# Designing a minibinder for an E2 ubiquitin-conjugating enzyme

The target is an E2 ubiquitin-conjugating enzyme from Cacopsylla melanoneura.

Target sequence: MITPQTSSLQEDTAWRHFRLHKEYNDIKLDPPDGIQAQPLDTERCHWMATIAGPVASPYEGGVFYLYIRIPFSYPMHPPKVKFITRIFHPNVSRHGDVGIDCIQHNWSLALTLNKVLISVQSLLTDPYCLVCMEPSVGELYVNNR

Starting binder: MILVRLSGEVFEFTEEQARRLGRFLELAEEYLERGDDPDSPEMRELYEETLEAIREARRRARQ

Predicted starting complex, target first:
Amino acid sequence: MITPQTSSLQEDTAWRHFRLHKEYNDIKLDPPDGIQAQPLDTERCHWMATIAGPVASPYEGGVFYLYIRIPFSYPMHPPKVKFITRIFHPNVSRHGDVGIDCIQHNWSLALTLNKVLISVQSLLTDPYCLVCMEPSVGELYVNNR
Amino acid sequence: MILVRLSGEVFEFTEEQARRLGRFLELAEEYLERGDDPDSPEMRELYEETLEAIREARRRARQ
Repeated sequence: MITPQTSSLQEDTAWRHFRLHKEYNDIKLDPPDGIQAQPLDTERCHWMATIAGPVASPYEGGVFYLYIRIPFSYPMHPPKVKFITRIFHPNVSRHGDVGIDCIQHNWSLALTLNKVLISVQSLLTDPYCLVCMEPSVGELYVNNR
Repeated sequence: MILVRLSGEVFEFTEEQARRLGRFLELAEEYLERGDDPDSPEMRELYEETLEAIREARRRARQ
């Protein structure tokens, strides 16, 4: 799968390019409240994103930076999303990894970066306290909630 | 000034701004691959400088 990608790279890049071009335009024209995203290269492989801490959450008043890497196989495979800003949250690992269904086990071609970022924002408001990215870390966060 | 293409948009950056964007990407990719702890002061600074460079370039394009 990874090894044979070389021969199909240009066609994946073309579909990927069209999809990400549309997604970027949609985010620019109608960004979700408290969310911004910007590609950082021509191939749209590397993105920065910003999420404002939701009102009435423990994160209110904070600004959280994220880094996103889009695989060459996008949209067949999900983006990788990590927090750059340190955040204490039961669904975010100590290494900034985000534990949400849509980029783990339930990715689909209908999902977009916009929807992923909205899902991350929703997680800040309503954490999944019974599901943790790191069992030992999750025990600490759940016990100290 | 050099021309930097980010997605479908072209920005005029100084050579230093382009270099610092490249440095940010380098650090961010290392962070993504290694799983180090977040909140690097260097990455945060470069992140914010990149946003400012984009805003400045957009302001110049509107003149």

All structures and changes in binding described here are computed predictions, not measurements.

## The loop between the strands

Problem: Binder S7 lies against target Y24, P39 and R44, hydrogen bonding to R44 and, backbone to backbone, to D41. What does S7N do?

Solution: The mutation is predicted to be strongly deleterious, and the starting design remains the parent. The mutant cannot be placed reliably on the target. Asparagine may be too large for this turn.

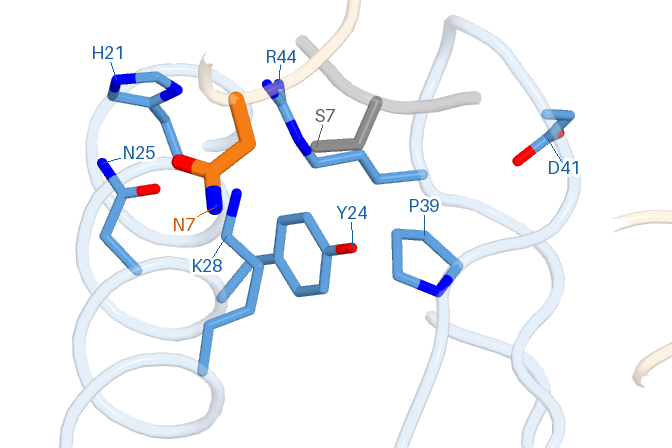
S7N overlaid on the parent's pose, with the old side chain gray, the new one orange, and target residues including Y24, P39, D41 and R44 blue. Dashes in these pictures mark polar contacts in a single prediction; a bond that most other predictions lack is treated as absent in the text.

## The end of the first helix

Problem: Binder Y31 rests on target K82 and F83 and hydrogen bonds to K82 and the backbones of F83 and H95. How does Y31E fare?

Solution: It scores below the parent, with an uncertain binding position. Glutamate probably cannot reproduce the ring's packing or the hydroxyl's reach.

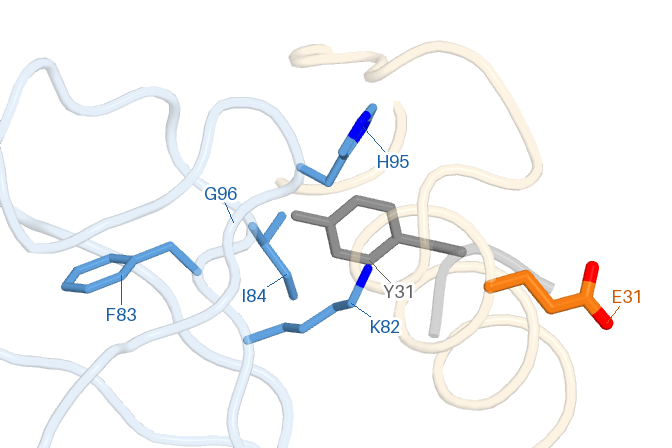
Y31E on the parent's pose, beside target K82, F83 and H95.

Problem: Binder E33 forms a salt bridge with target R69. What follows from E33K?

Solution: Weaker binding is predicted, and no dependable pose emerges. Lysine likely turns an attraction to the target's arginine into repulsion.

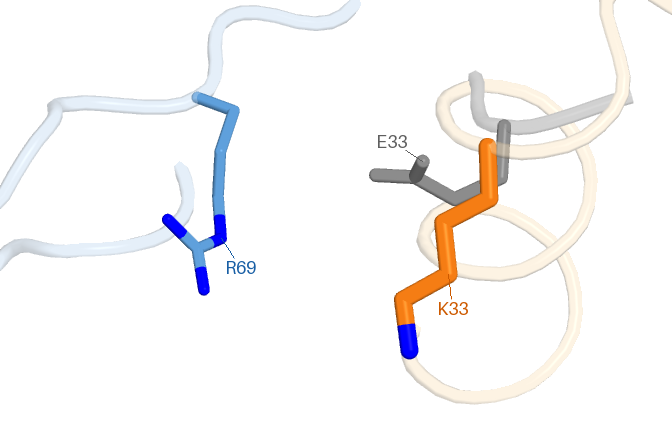
E33K beside target R69.

## The second strand

Problem: Binder E9 only grazes target Y24 and K28. What is the effect of E9K?

Solution: The mutant scores far below the parent and has no settled placement. Such light contact hardly explains the loss, though repulsion from target K28 could act without close packing.

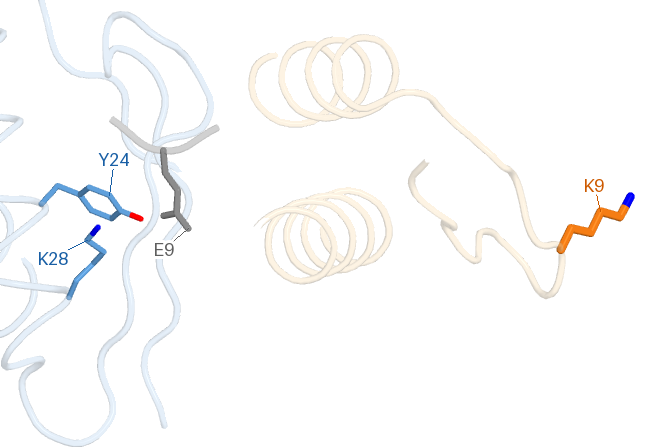
E9K on the parent's pose, near target Y24 and K28.

## The helices against the target's sheet

Problem: Binder E29 hydrogen bonds to target H46 and Y67 and pairs with R69. Binder Y47 contacts target M48, Y65 and I84 and hydrogen bonds to target T50 and the A49 backbone. What do E29R and Y47F do together?

Solution: The pair is predicted to be deleterious, leaving the pose unresolved. Arginine might repel target R69, but this mutant alone cannot separate the two mutations.

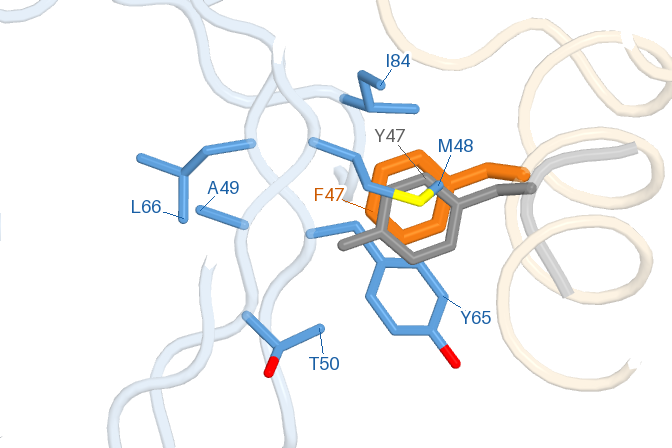
The double mutant's Y47F, among target M48, A49, T50 and Y65.

Problem: Binder L32 nestles among target Y67, R69, K80 and K82, near binder E29's bonds to target H46, Y67 and R69. How does E29T with L32D compare?

Solution: This mutant is predicted to bind much more weakly, and its contacts are uncertain. Threonine cannot form the salt bridge, while aspartate puts charge where leucine supplies nonpolar packing. Either could be responsible.

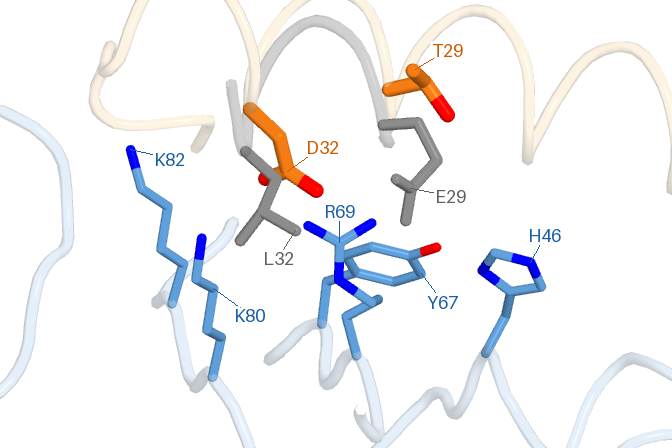
E29T and L32D on the parent's pose, with target H46, Y67, R69, K80 and K82.

Problem: Binder L21 touches target L40. What happens with L21I?

Solution: The swap is predicted to be strongly deleterious. There is no reliable pose to explain why, but isoleucine branches closer to the backbone and may disturb the helix or its packing.

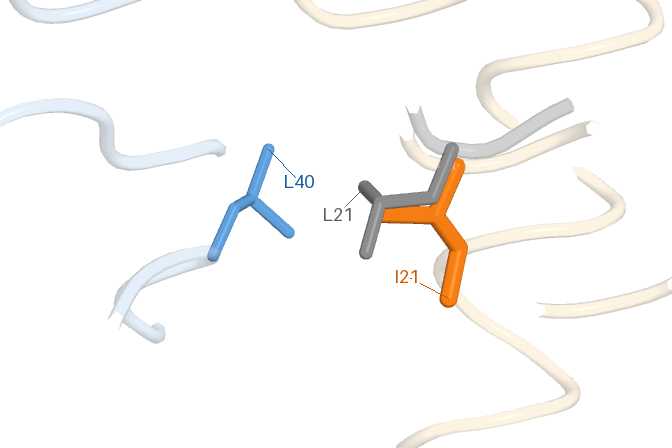
L21I beside target L40.

Problem: Binder F24 spans target L40, Y67 and I84, and binder E29 bonds to target H46, Y67 and R69. What comes of F24G with E29Y?

Solution: The combination scores far below the parent, with no clear docking position. Glycine removes a large hydrophobic surface and may loosen the helix, while tyrosine gives up the negative charge. Their separate costs are unknown.

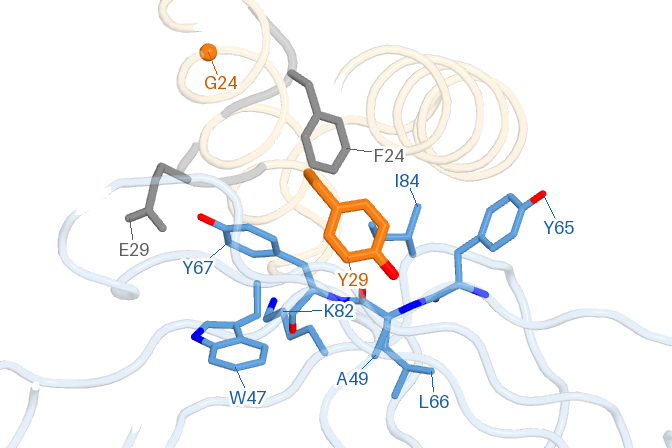
F24G and E29Y on the parent's pose, near target Y65, Y67 and I84.

Problem: Binder Y47 sets its ring against target M48, Y65 and I84 and hydrogen bonds to target A49 and T50. What does Y47F do alone?

Solution: It is predicted to bind more tightly and becomes the parent. The hydrogen bonds disappear, but the ring keeps its neighbors and also packs against target T50. This largely nonpolar patch may not repay the cost of burying a hydroxyl. The result points to E29R as the liability in the earlier pair.

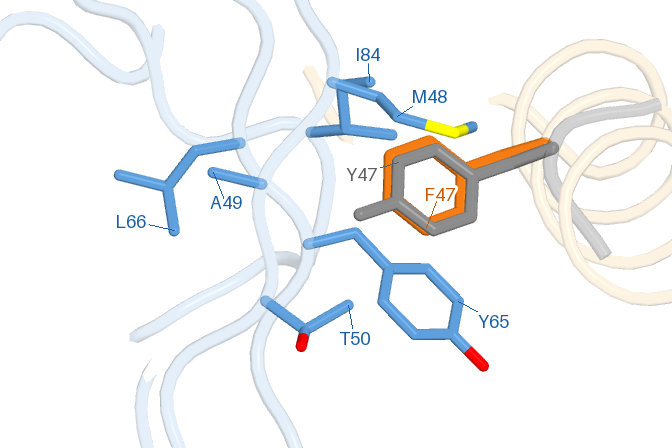
Y47F among target M48, A49, T50, Y65 and I84.

Problem: In the parent, now carrying Y47F, binder A28 sits against target Y67. How does A28K fare?

Solution: Much weaker binding is predicted, without a trustworthy pose. A space suited to a methyl group probably cannot hold a long, charged side chain.

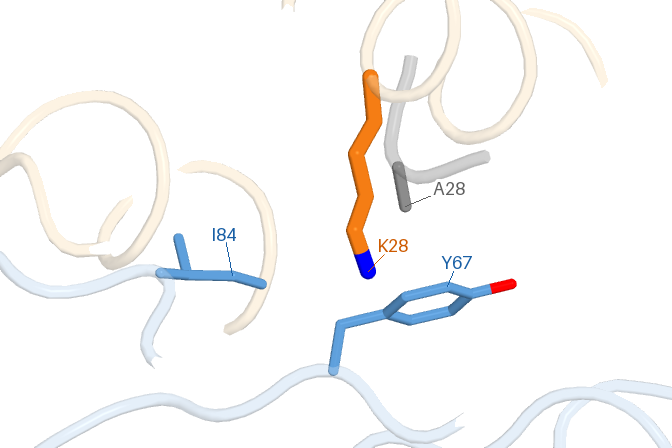
A28K on the parent's pose, beside target Y67 and I84.

## The first helix and the loop after it

Problem: Binder E29 packs against and hydrogen bonds to target H46 and Y67 and pairs with R69, while binder D37 brushes target R94 and H95. What do E29D and D37S do?

Solution: Together they score below the parent. Binder D29 keeps the polar bonds but loses the packing, and S37 remains peripheral. Binder P38 gains contact with target I84, while binder Y31 loses its hydrogen bond to target K82 and its packing against F83 and I84. The shorter acid may shift the helix, although D37S could contribute.

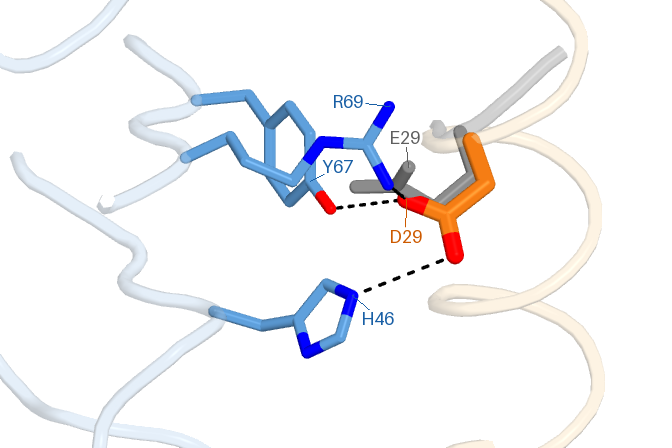
E29D with target H46, Y67 and R69.

Problem: Binder P38 leans on target R86 and H95. What is the effect of P38Y?

Solution: The mutation is predicted to be roughly neutral and is not carried forward. Tyrosine finds no lasting target contact, and binder Y31 loses touch with target I84. Proline's packing therefore seems dispensable.

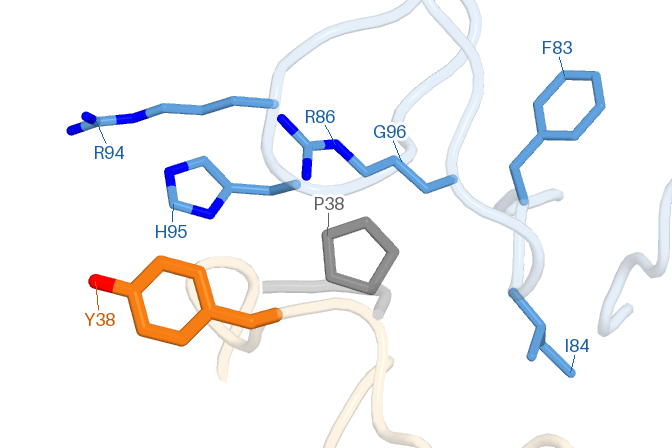
P38Y near target I84, R86, R94 and H95.

Problem: Binder E29 links target H46, Y67 and R69. What happens with E29L alone?

Solution: It is predicted to be strongly deleterious. The binder adopts a different pose, in which L29 has no stable target partner. Leucine's side chain offers neither hydrogen bonds nor charge, suggesting that glutamate's polar network helps orient the binder.

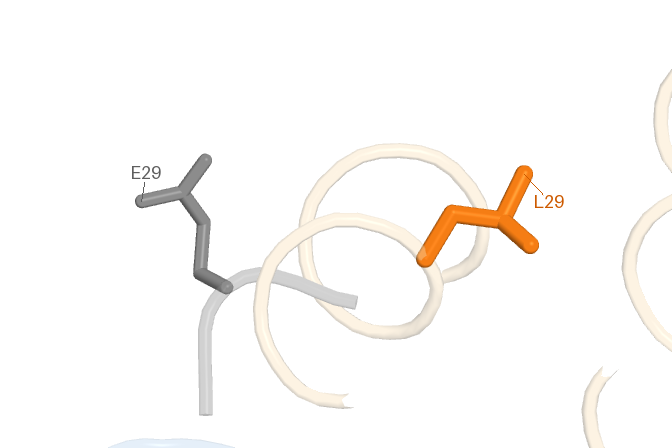
E29L, with the parent overlaid on the mutant's pose and no target residues drawn.

## The second helix

Problem: Binder E48 lies along target Y65 and hydrogen bonds to it. How does E48I compare?

Solution: The mutant is predicted to bind much more weakly. Isoleucine still touches target Y65 but makes no hydrogen bond, so nonpolar contact alone appears insufficient here.

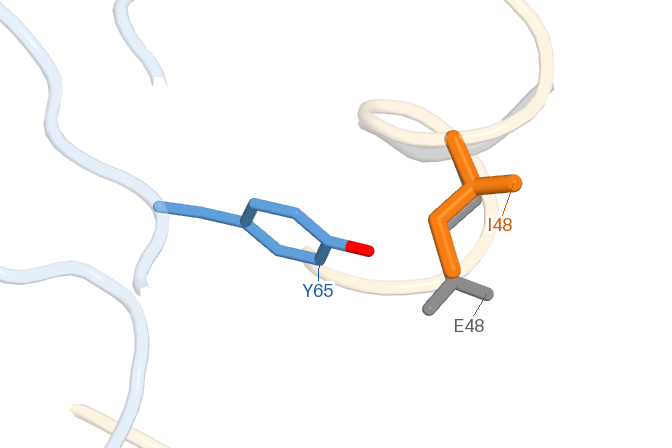
E48I beside target Y65.

## The hairpin and the helices

Problem: Binder S7 contacts target Y24, P39, D41 and R44, while binder L51 meets target M48. What do S7G and L51M do together?

Solution: The pair is predicted to be beneficial, and both join Y47F in the parent. Binder G7 loses serine's packing but hydrogen bonds to target D41 and R44 through its backbone, and binder M51 still meets target M48. Glycine may ease a tight turn, consistent with S7N, or flexible methionine may fit better. Neither can be credited alone.

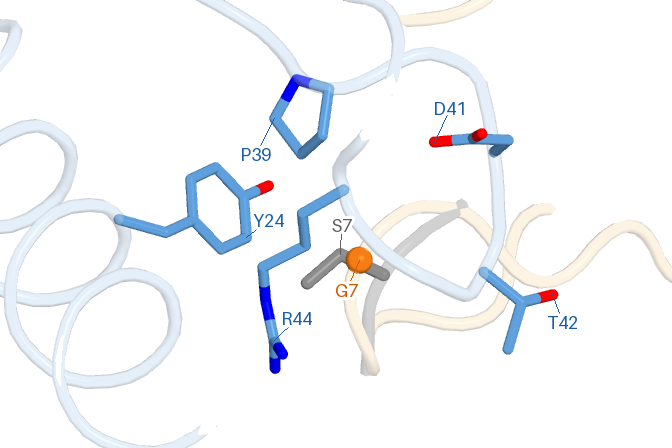
S7G with target Y24, P39, D41 and R44.

Problem: Binder L6 rests on target L40, and binder E29 engages target H46, Y67 and R69. How does L6I with E29D fare?

Solution: It scores far below the parent. Binder I6 touches target P39, L40 and D41, but binder D29 retains only the salt bridge to target R69. Aspartate's shorter reach plausibly hurts both mutants that carry it, though L6I may have its own cost.

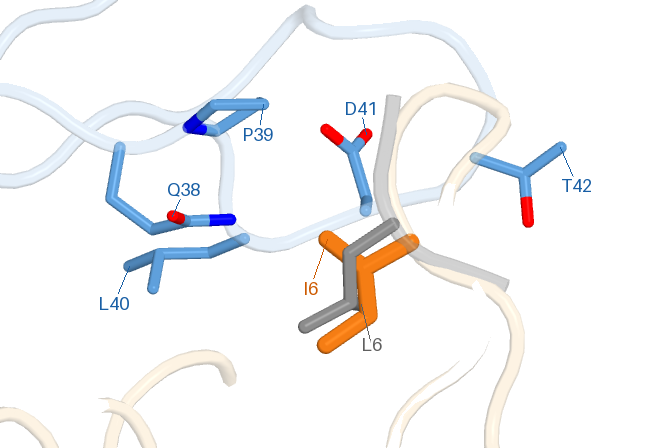
L6I beside target P39, L40 and D41.

## The loop between the helices

Problem: In the current parent, binder P38 contacts target I84, R86 and H95. What does P38A do?

Solution: The mutant scores above the parent and replaces it. Binder A38 makes a backbone-to-backbone hydrogen bond with target R94, and binder D37 gains a salt bridge to the same arginine. Target H95 gains packing from binder Y31 and a hydrogen bond from the binder's D36 backbone. Removing proline frees a backbone NH and may let the loop resettle. Since P38Y is neutral, small size probably matters too.

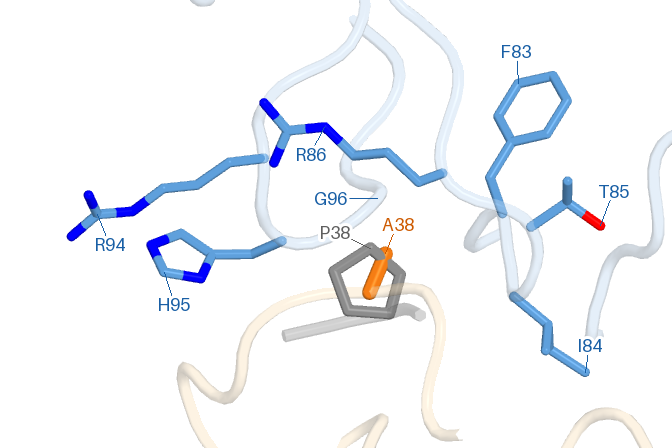
P38A near target I84, R86, R94 and H95.

## The whole interface

The best design carries S7G, P38A, Y47F and L51M. It is predicted to bind much more tightly than the start, with a confidently modelled interface.

Final binder: MILVRLGGEVFEFTEEQARRLGRFLELAEEYLERGDDADSPEMRELFEETMEAIREARRRARQ

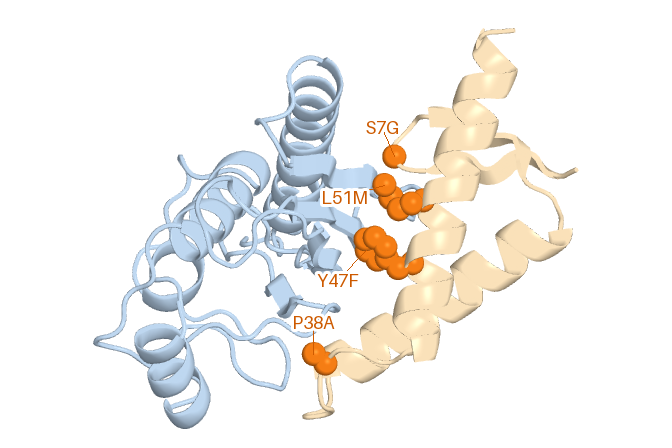
The final complex, with the target pale blue, the binder pale orange and side chains that differ from the start as orange spheres.

The predictions favor a closely fitted hydrophobic center. Binder L6, L21, F24 and L25 gather around target L40, binder A28 and L32 cover target Y67, and binder F47 and M51 meet target M48. Phenylalanine is preferred to tyrosine at binder position 47, leucine to isoleucine at 21, and alanine to lysine at 28.

Around this center, they favor polar groups with the right reach: binder E29 for target H46, Y67 and R69, binder E48 for target Y65, and binder Y31 for the target backbone at F83 and H95. Acids suit binder positions 9 and 33, and in the final model E9 bonds to target Y24 and K28. The binder's loops appear to suit small residues that bond through the backbone, namely A38 and G7, the latter tested only alongside M51.

The predictions argue against positive charge facing target K28 or R69, a larger side chain at binder position 7, shortening binder E29, and trading binder E29 or E48 for a nonpolar residue.